A helix-borne methionine, flanked by valines and threonines, presents its flexible, oily side chain at our site on Drosophila odorant-binding protein 56h. The binder is an antibody Fv. Every structure and outcome here is computed, and none is confirmed by experiment.

Target: MKSKFACILLFSCLISYVMAQKAEVAQQVVSCMTENGVTGEELNGLKSGDVKLEDVKDNVKCASQCVMAKLGFMNSKGVIQEDKVMDFFKDDPMKEQAEKALEACGSTTGANPCDTAFQIMVCLEKHVNDLMKA

Starting design: VH: EVQLVQSGAEVKKPGASVKVSCKASGYTFTDYIIHWVRQAPGQGLEWIGGIYPYKGRTKYRRKFQGRVTMTADTSTSTVYMELSSLRSEDTAVYYCTRQQVTGFDVAFAYWGQGTLVTVSS VL: DVQVTQSPSSLSASVGDRVTITCRSSQSITPDSLFLSLSWYLHKPGKAPQLLIYGASNRASGVPDRFSGSGSGTDFTLTISSLQPEDFATYYCLQQNYQTGTFGQGTKVEIK

Computed backbone of the complex, before any changes:
Amino acid sequence: MKSKFACILLFSCLISYVMAQKAEVAQQVVSCMTENGVTGEELNGLKSGDVKLEDVKDNVKCASQCVMAKLGFMNSKGVIQEDKVMDFFKDDPMKEQAEKALEACGSTTGANPCDTAFQIMVCLEKHVNDLMKA
Amino acid sequence: EVQLVQSGAEVKKPGASVKVSCKASGYTFTDYIIHWVRQAPGQGLEWIGGIYPYKGRTKYRRKFQGRVTMTADTSTSTVYMELSSLRSEDTAVYYCTRQQVTGFDVAFAYWGQGTLVTVSS
Amino acid sequence: DVQVTQSPSSLSASVGDRVTITCRSSQSITPDSLFLSLSWYLHKPGKAPQLLIYGASNRASGVPDRFSGSGSGTDFTLTISSLQPEDFATYYCLQQNYQTGTFGQGTKVEIK
């Protein structure tokens, strides 16, 4: 179970969890990666750590923004929609963890909407990994 | 209901081109990758390539690079595969298939009925 | 290029037999892999291929319980626990990511 839904760099615990809740989200993730030219090797290299965060290119960053936008968690200007995120988790056992992650990561900004989405996902990955170790 | 309906059988001479169509229905056409797979007589299944209809992004098996062109027409929800410089070894049944994503897994869950292309002198 | 090798190329069996087909992929596929999958297909002459197993071990909708898949890494197995008359066909494994794919050469299951 955790191996299929574990926190994964690029697509944070929130995205993996959302994919488990709504089957159509996985197709949206693949569509965003395809649209932005993200390769499977690149994606799995990020997961394994073979691709360093500072070496990530705009294609991955824009795929991150595409996913956040399709979920309604981010608007076109790269602003996190905290009310939409918390509404998704309102009756979910992970609600407290989602709230803490937004507090820690929700004000993160980058150079543009793609970079903002990517930086937020990196932040979320770090915080969820820390929670899983506790 | 997801359906993929292909054009009819073709008979071609060596050196000609063939264009096979695959009309999709029952889902959002631009959201899914369509792949092409063939089977020559006495041979196994062989992946040819795929197309993402939204912006026409394609990937082709190296063996077919330079001879195959895949296109999509979003107004008719139809993908096309054109194979040029035909040889007798291109005689095969050609299938279109739609990629399905389930969790972190991908597979070819939906298939067209197949189109026989015969290349003979 | 990813190489995918099936074994055996063909086999003869009777109704009720247990049948095992193996697939070896040069690219490792684990449960942690993202959109990198091993799947199994049934193919009969005159019909389109039919998905049997996705993600190495998950039965596709409508596929009978006698079909099962297992394996991780480079070695994968399709098992038919009790062969039925409709199961005489050619079986293929497929290694794919969301962009490309490679089929094994196929395993023809024939009536003895």

Numbering runs sequentially along each chain, not by an antibody scheme. Binder residues carry VH or VL, and unprefixed residues belong to the target. Each variant is built on the working design, the best so far.

## Variant 1

Problem: Do VH Y52->L and VL L34->P bring about stronger predicted binding?

Solution: No, predicted binding weakens. VH Y52 lies against S31, T34 and E35, while VL L34 touches I8, L43 and K47 and makes a backbone hydrogen bond with N44. Proline may distort that loop, but the variant has no reliable pose, and the two effects are entangled.

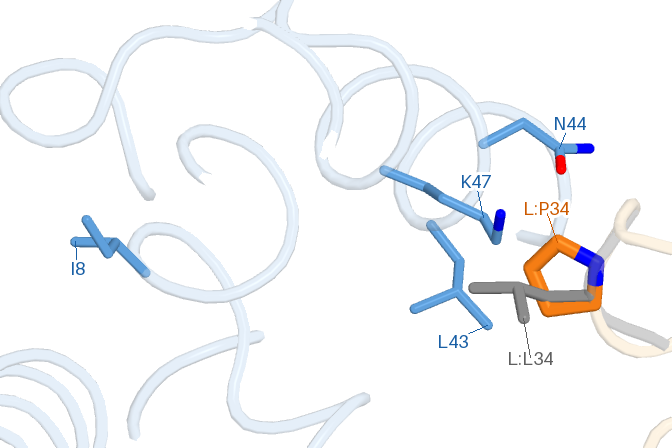
VL L34->P, with the old side chain gray, the new one orange, and target I8, L43, N44 and K47 blue. These views use one predicted model apiece and draw its polar contacts as dashes; only those that persist from model to model count as bonds in the text.

## Variant 2

Problem: Could VL P31->S with VL Q99->K weaken the modelled interaction?

Solution: Yes, it is predicted to weaken greatly. VL P31 only grazes S3 and K4, whereas VL Q99 hydrogen-bonds to the G40 backbone. A looser loop or a lost bond could be responsible, though the new contacts are unknown.

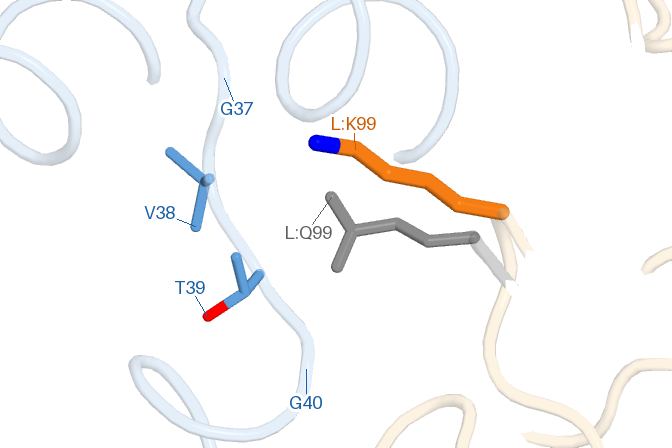
VL Q99->K with target G37, V38, T39 and G40.

## Variant 3

Problem: Would swapping the working design for the VH Y52->L variant improve our hit?

Solution: No, a large setback is predicted. No dependable pose emerges, but leucine presumably cannot replace the broad ring lying across S31, T34 and E35. Why it fares worse alone than with VL L34->P is unexplained.

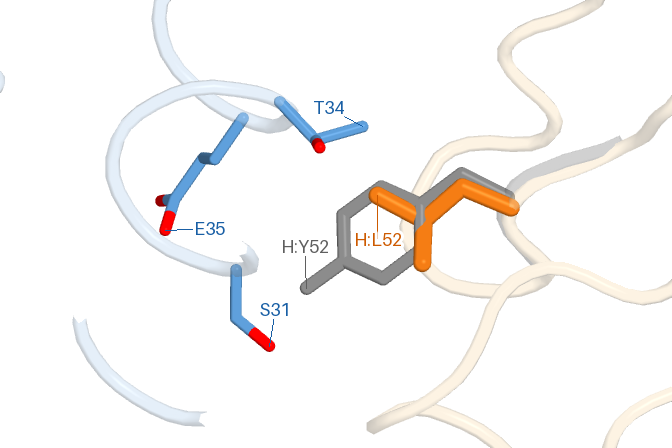
VH Y52->L, laid onto the earlier pose beside target S31, T34 and E35.

## Variant 4

Problem: Can you tell whether predicted binding gets worse or better with VH I33->Y and VH Q99->S?

Solution: Much worse, by prediction. VH I33 rests on T34, and VH Q99 skims Q27 and V30. Tyrosine might crowd the helix or serine leave a gap, but the variant cannot be placed with confidence.

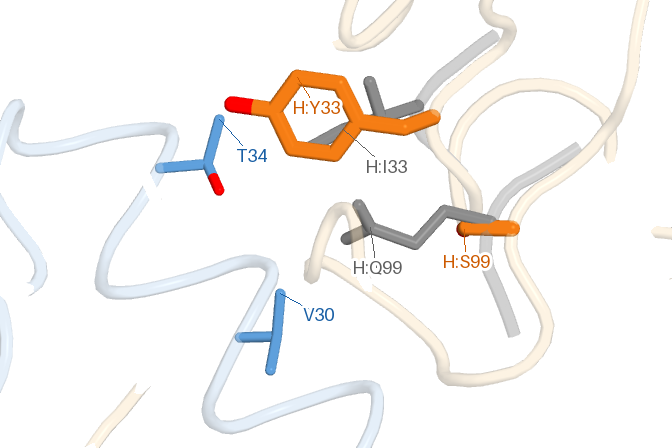
VH I33->Y and VH Q99->S, overlaid on the earlier pose with target V30 and T34.

## Variant 5

Problem: What do you predict VL S33->K does to target engagement?

Solution: Much weaker engagement is expected. VL S33 hardly reaches N44 and the new pose is uncertain, so contacts do not explain the loss. Perhaps a long, positive side chain sits badly near K47.

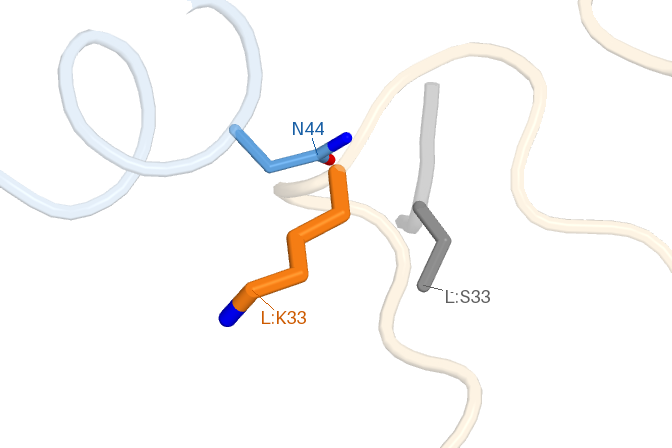
VL S33->K, laid onto the earlier pose beside target N44.

## Variant 6

Problem: Do VH D31->Y and VH F104->L give stronger predicted binding than the working design?

Solution: No, computed binding falls sharply, leaving no trustworthy pose. VH D31 makes backbone hydrogen bonds with Q27 and S31, and VH F104 leans on K4 and M19. Added bulk at the first position or reduced hydrophobic surface at the second could be the cost.

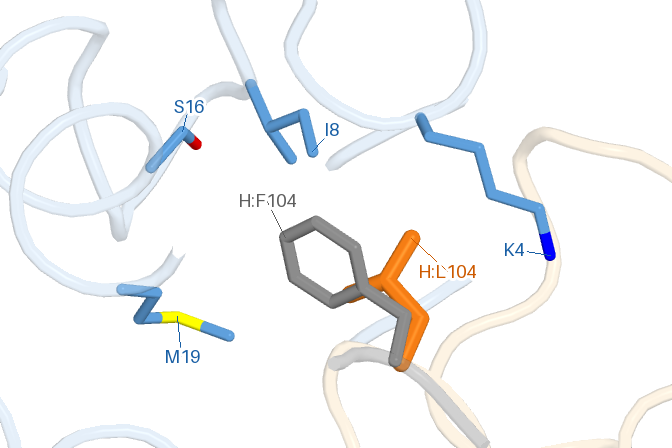
VH F104->L, overlaid on the earlier pose with target K4, I8, S16 and M19.

## Variant 7

Problem: Could VL Y98->T weaken the modelled interaction?

Solution: Yes, a severe weakening is predicted. VL Y98 covers V30, M33, T39 and G40 and hydrogen-bonds to the backbone of V38 and T39. Threonine's placement is unresolved, but it is probably too short to span this patch.

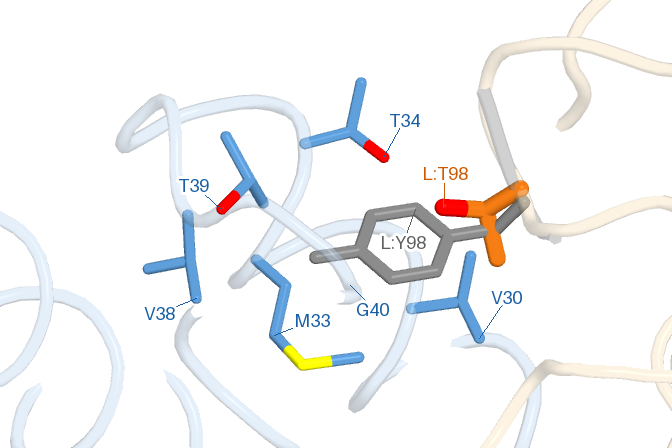
VL Y98->T, laid onto the earlier pose with target V30, M33, T34 and V38 to G40.

## Variant 8

Problem: Would adopting VH Y32->A with VL F35->Y improve our hit?

Solution: No, the prediction is a setback, with no settled pose. VH Y32 contacts Q27, and VL F35 nestles among V29, V30, M33 and L43. Alanine gives up surface, while burying a hydroxyl among nonpolar groups tends to cost energy, so either may contribute.

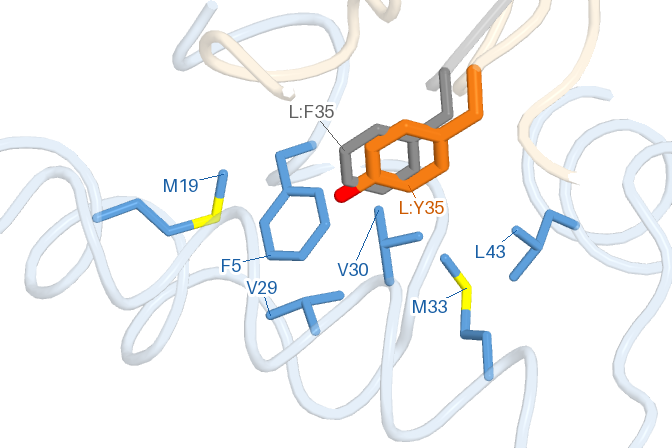
VL F35->Y with target F5, M19, V29, V30, M33 and L43.

## Variant 9

Problem: Does predicted binding get worse or better with VH Y32->L?

Solution: Most likely neither. Leucine keeps the contact with Q27, suggesting that a ring is dispensable here. Elsewhere VL L34 picks up F11, but the working design stays unchanged.

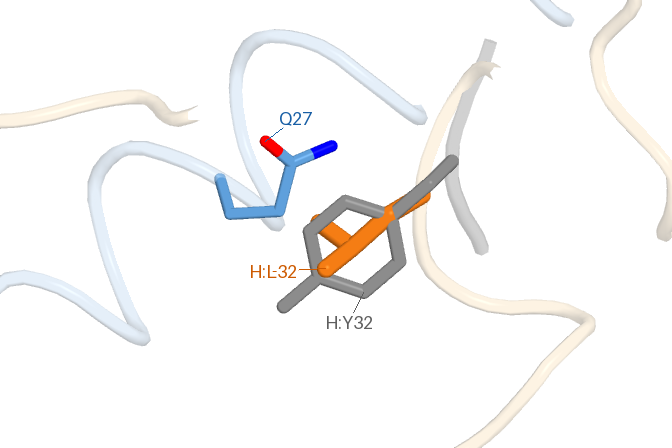
VH Y32->L beside target Q27.

## Variant 10

Problem: What consequence do you predict for engagement from VL D32->Q and VL Q99->L?

Solution: Weaker engagement is expected. VL D32 has a backbone hydrogen bond with K47, and glutamine removes a negative charge near that lysine. Leucine's side chain cannot reproduce the bond from VL Q99 to G40. Without a reliable pose, both explanations remain tentative.

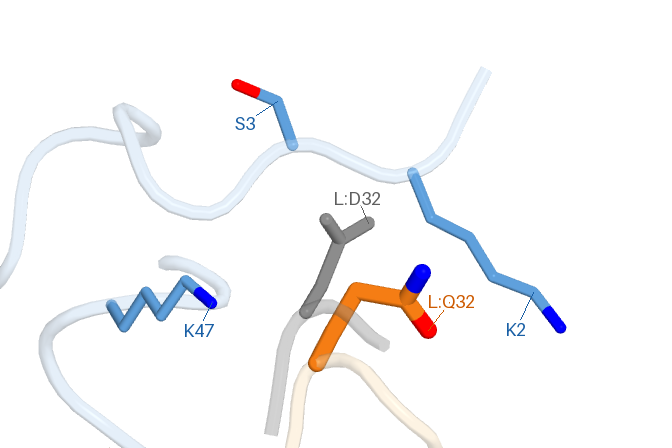
VL D32->Q with target K2, S3 and K47.

## Variant 11

Problem: Do VL D32->Y and VL S33->H bring about stronger modelled binding?

Solution: No, modelled binding weakens markedly. The small original residues sit by K47 and N44, respectively. Two rings may overcrowd this stretch of loop, although their positions cannot be established.

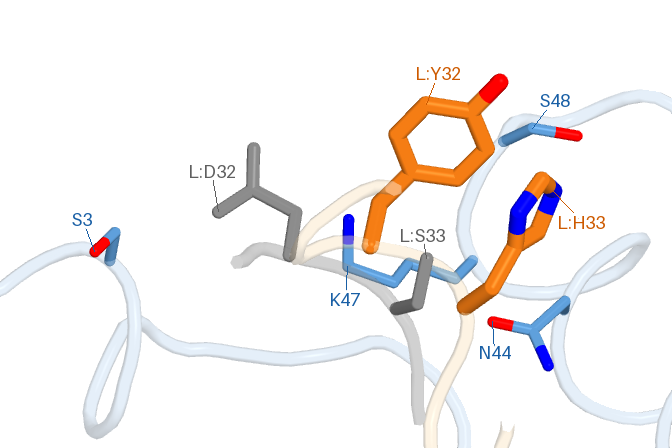
VL D32->Y and VL S33->H, overlaid on the earlier pose with target S3, N44, K47 and S48.

## Variant 12

Problem: Could VL Y98->W weaken the modelled interaction?

Solution: Unlikely; it is predicted to strengthen it. Tryptophan retains V30, M33, T39 and G40 and also reaches L43, giving up tyrosine's hydrogen bonds to the target backbone. Elsewhere VH R57 settles against T34 and VL D32 against K47, while K4 loses its contact with VH F104 and its salt bridge with VH D105.

Taken with the threonine result, this suggests that broad coverage of the nonpolar patch matters more than those hydrogen bonds. VL W98 enters the working design.

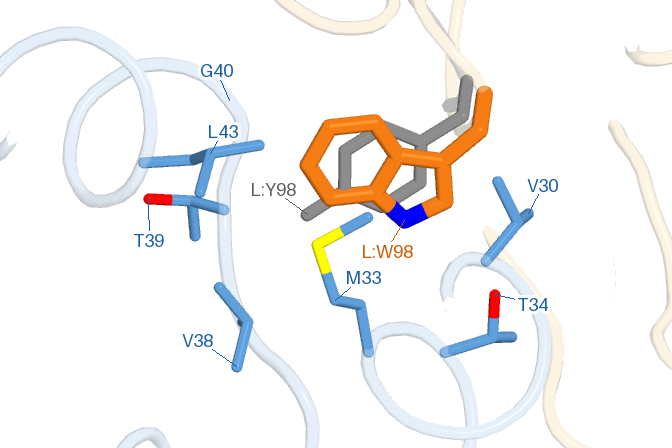
VL Y98->W with target V30, M33, T34, V38 to G40 and L43.

## Variant 13

Problem: Would switching to VH Y52->V with VL F35->Y improve our hit?

Solution: No, a setback is predicted. VH V52 keeps T34 and E35 but loses S31, and VL Y35 trades V29 for F11. Hydrogen bonds from VH D31 to Q27 and S31, and from VH R57 to T34, disappear. A salt bridge from VH D31 to K70 and backbone bonds from VH V101 to Q27 and VH F104 to K2 apparently fail to compensate. Neither substitution can be blamed alone.

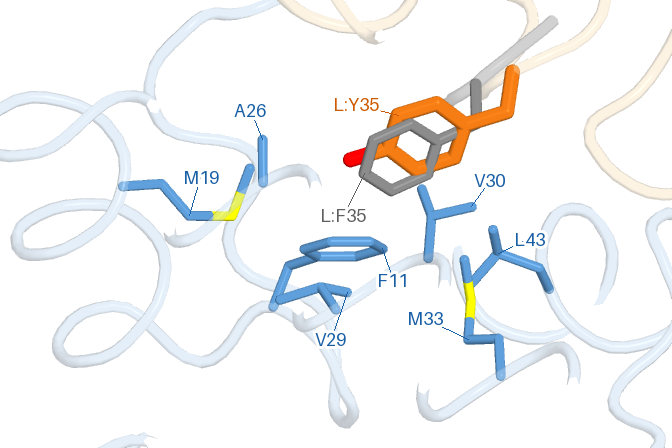
VL F35->Y with target residues including F11, V29, V30, M33 and L43.

## Variant 14

Problem: Can you tell whether predicted binding gets worse or better with VH Q99->L and VL N97->D?

Solution: Better, most likely. VH L99 brushes Q27 as well as V30, and VL D97, like the asparagine, just grazes G40. Such light contacts explain little. The benefit may be indirect, since VL W98 gains a hydrogen bond to T34, although the packing of VH R57 on T34 and VL D32 on K47 is lost. Both substitutions join the working design, their separate contributions unknown.

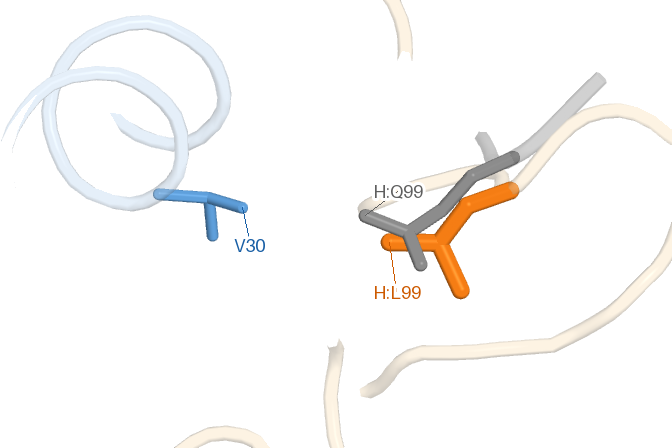
VH Q99->L beside target V30.

## Variant 15

Problem: How do you expect VL L34->F to affect engagement?

Solution: Predicted engagement weakens. Phenylalanine meets the same I8, F11, L43 and K47 and keeps the backbone bond with N44, so the contacts offer no explanation. Leucine's smaller, branched shape may simply fit better.

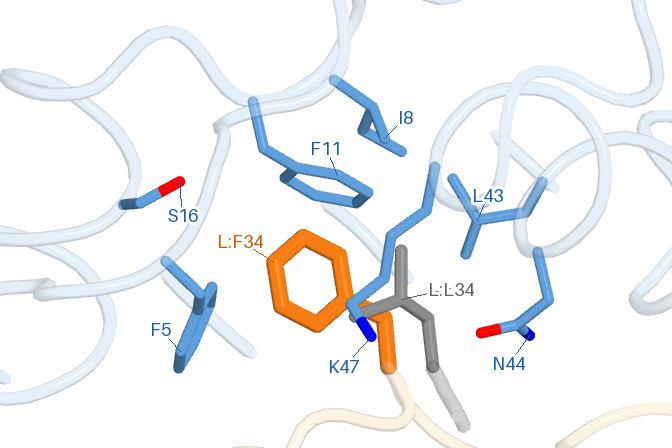
VL L34->F with target residues including I8, F11, L43, N44 and K47.

## Variant 16

Problem: Does VH Y54->K bring about stronger predicted binding?

Solution: No; predicted binding roughly matches the working design, which is kept. Tyrosine only skims E35, whereas lysine forms a salt bridge with it but also approaches K70, where repulsion may cancel the gain. New contacts from VH Y52 to E35, VH R57 to T34 and VH F104 to I8 do not tip the balance.

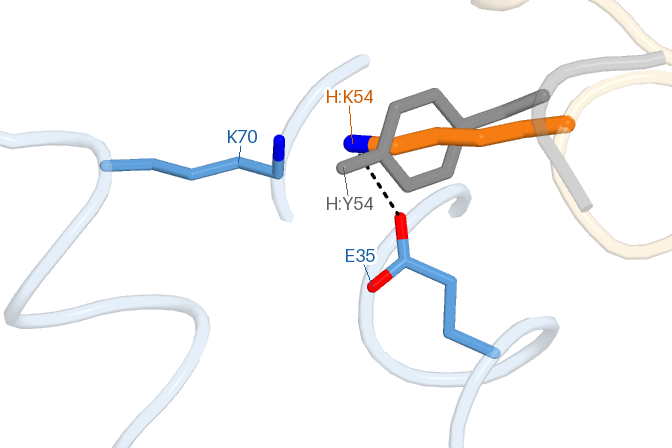
VH Y54->K with target E35 and K70.

## Variant 17

Problem: Could VH D31->T with VH F104->W weaken the modelled interaction?

Solution: Unlikely; it is expected to stay similar. VH T31 preserves the bonds with Q27 and S31, plausibly because they use the backbone. VH W104 keeps M19 but loses A6 and F11, while VH Y52 gains a hydrogen bond to E35. Neither substitution is carried forward.

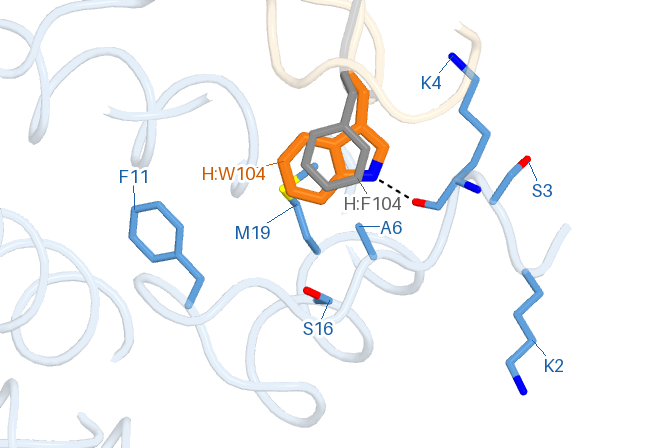
VH F104->W with target residues including A6, F11 and M19.

## What the target asks for

The best design overall carries VL Y98->W, VH Q99->L and VL N97->D. It is predicted to be far better than the start, with moderate confidence in its modelled interface.

Final design: VH: EVQLVQSGAEVKKPGASVKVSCKASGYTFTDYIIHWVRQAPGQGLEWIGGIYPYKGRTKYRRKFQGRVTMTADTSTSTVYMELSSLRSEDTAVYYCTRLQVTGFDVAFAYWGQGTLVTVSS VL: DVQVTQSPSSLSASVGDRVTITCRSSQSITPDSLFLSLSWYLHKPGKAPQLLIYGASNRASGVPDRFSGSGSGTDFTLTISSLQPEDFATYYCLQQDWQTGTFGQGTKVEIK

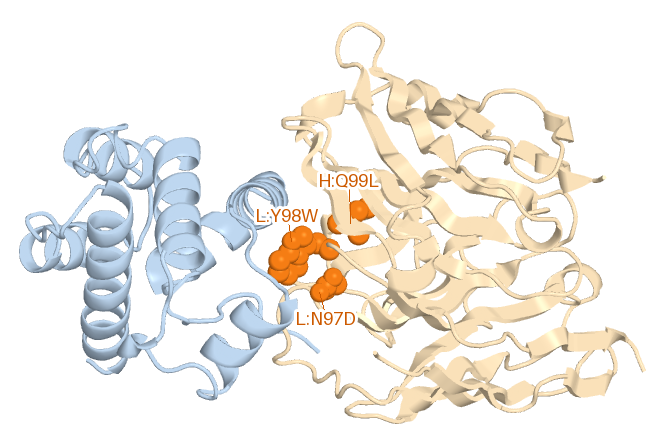
The final complex, with the target pale blue, the binder pale orange and side chains that differ from the start as orange spheres.

The predictions favor hydrophobic coverage of V30, M33 and L43, with tryptophan at VL 98, phenylalanine at VL 35, and leucine at VL 34 extending to I8 and F11. They favor tyrosine at VH 52 across S31, T34 and E35, and the pairing of VH L99 with VL D97. VH I33, VH R57 and VH V101 add contacts along the helix, while an aromatic ring at VH 104 meets M19.

There appears to be room for leucine at VH 32, lysine at VH 54, and VH T31 together with VH W104. The predictions argue against shrinking VL 98 or VH 52, enlarging VL 34, or putting lysine at VL 33. Less directly, through paired substitutions, they also discourage adding a hydroxyl at VL 35 or replacing the glutamine at VL 99.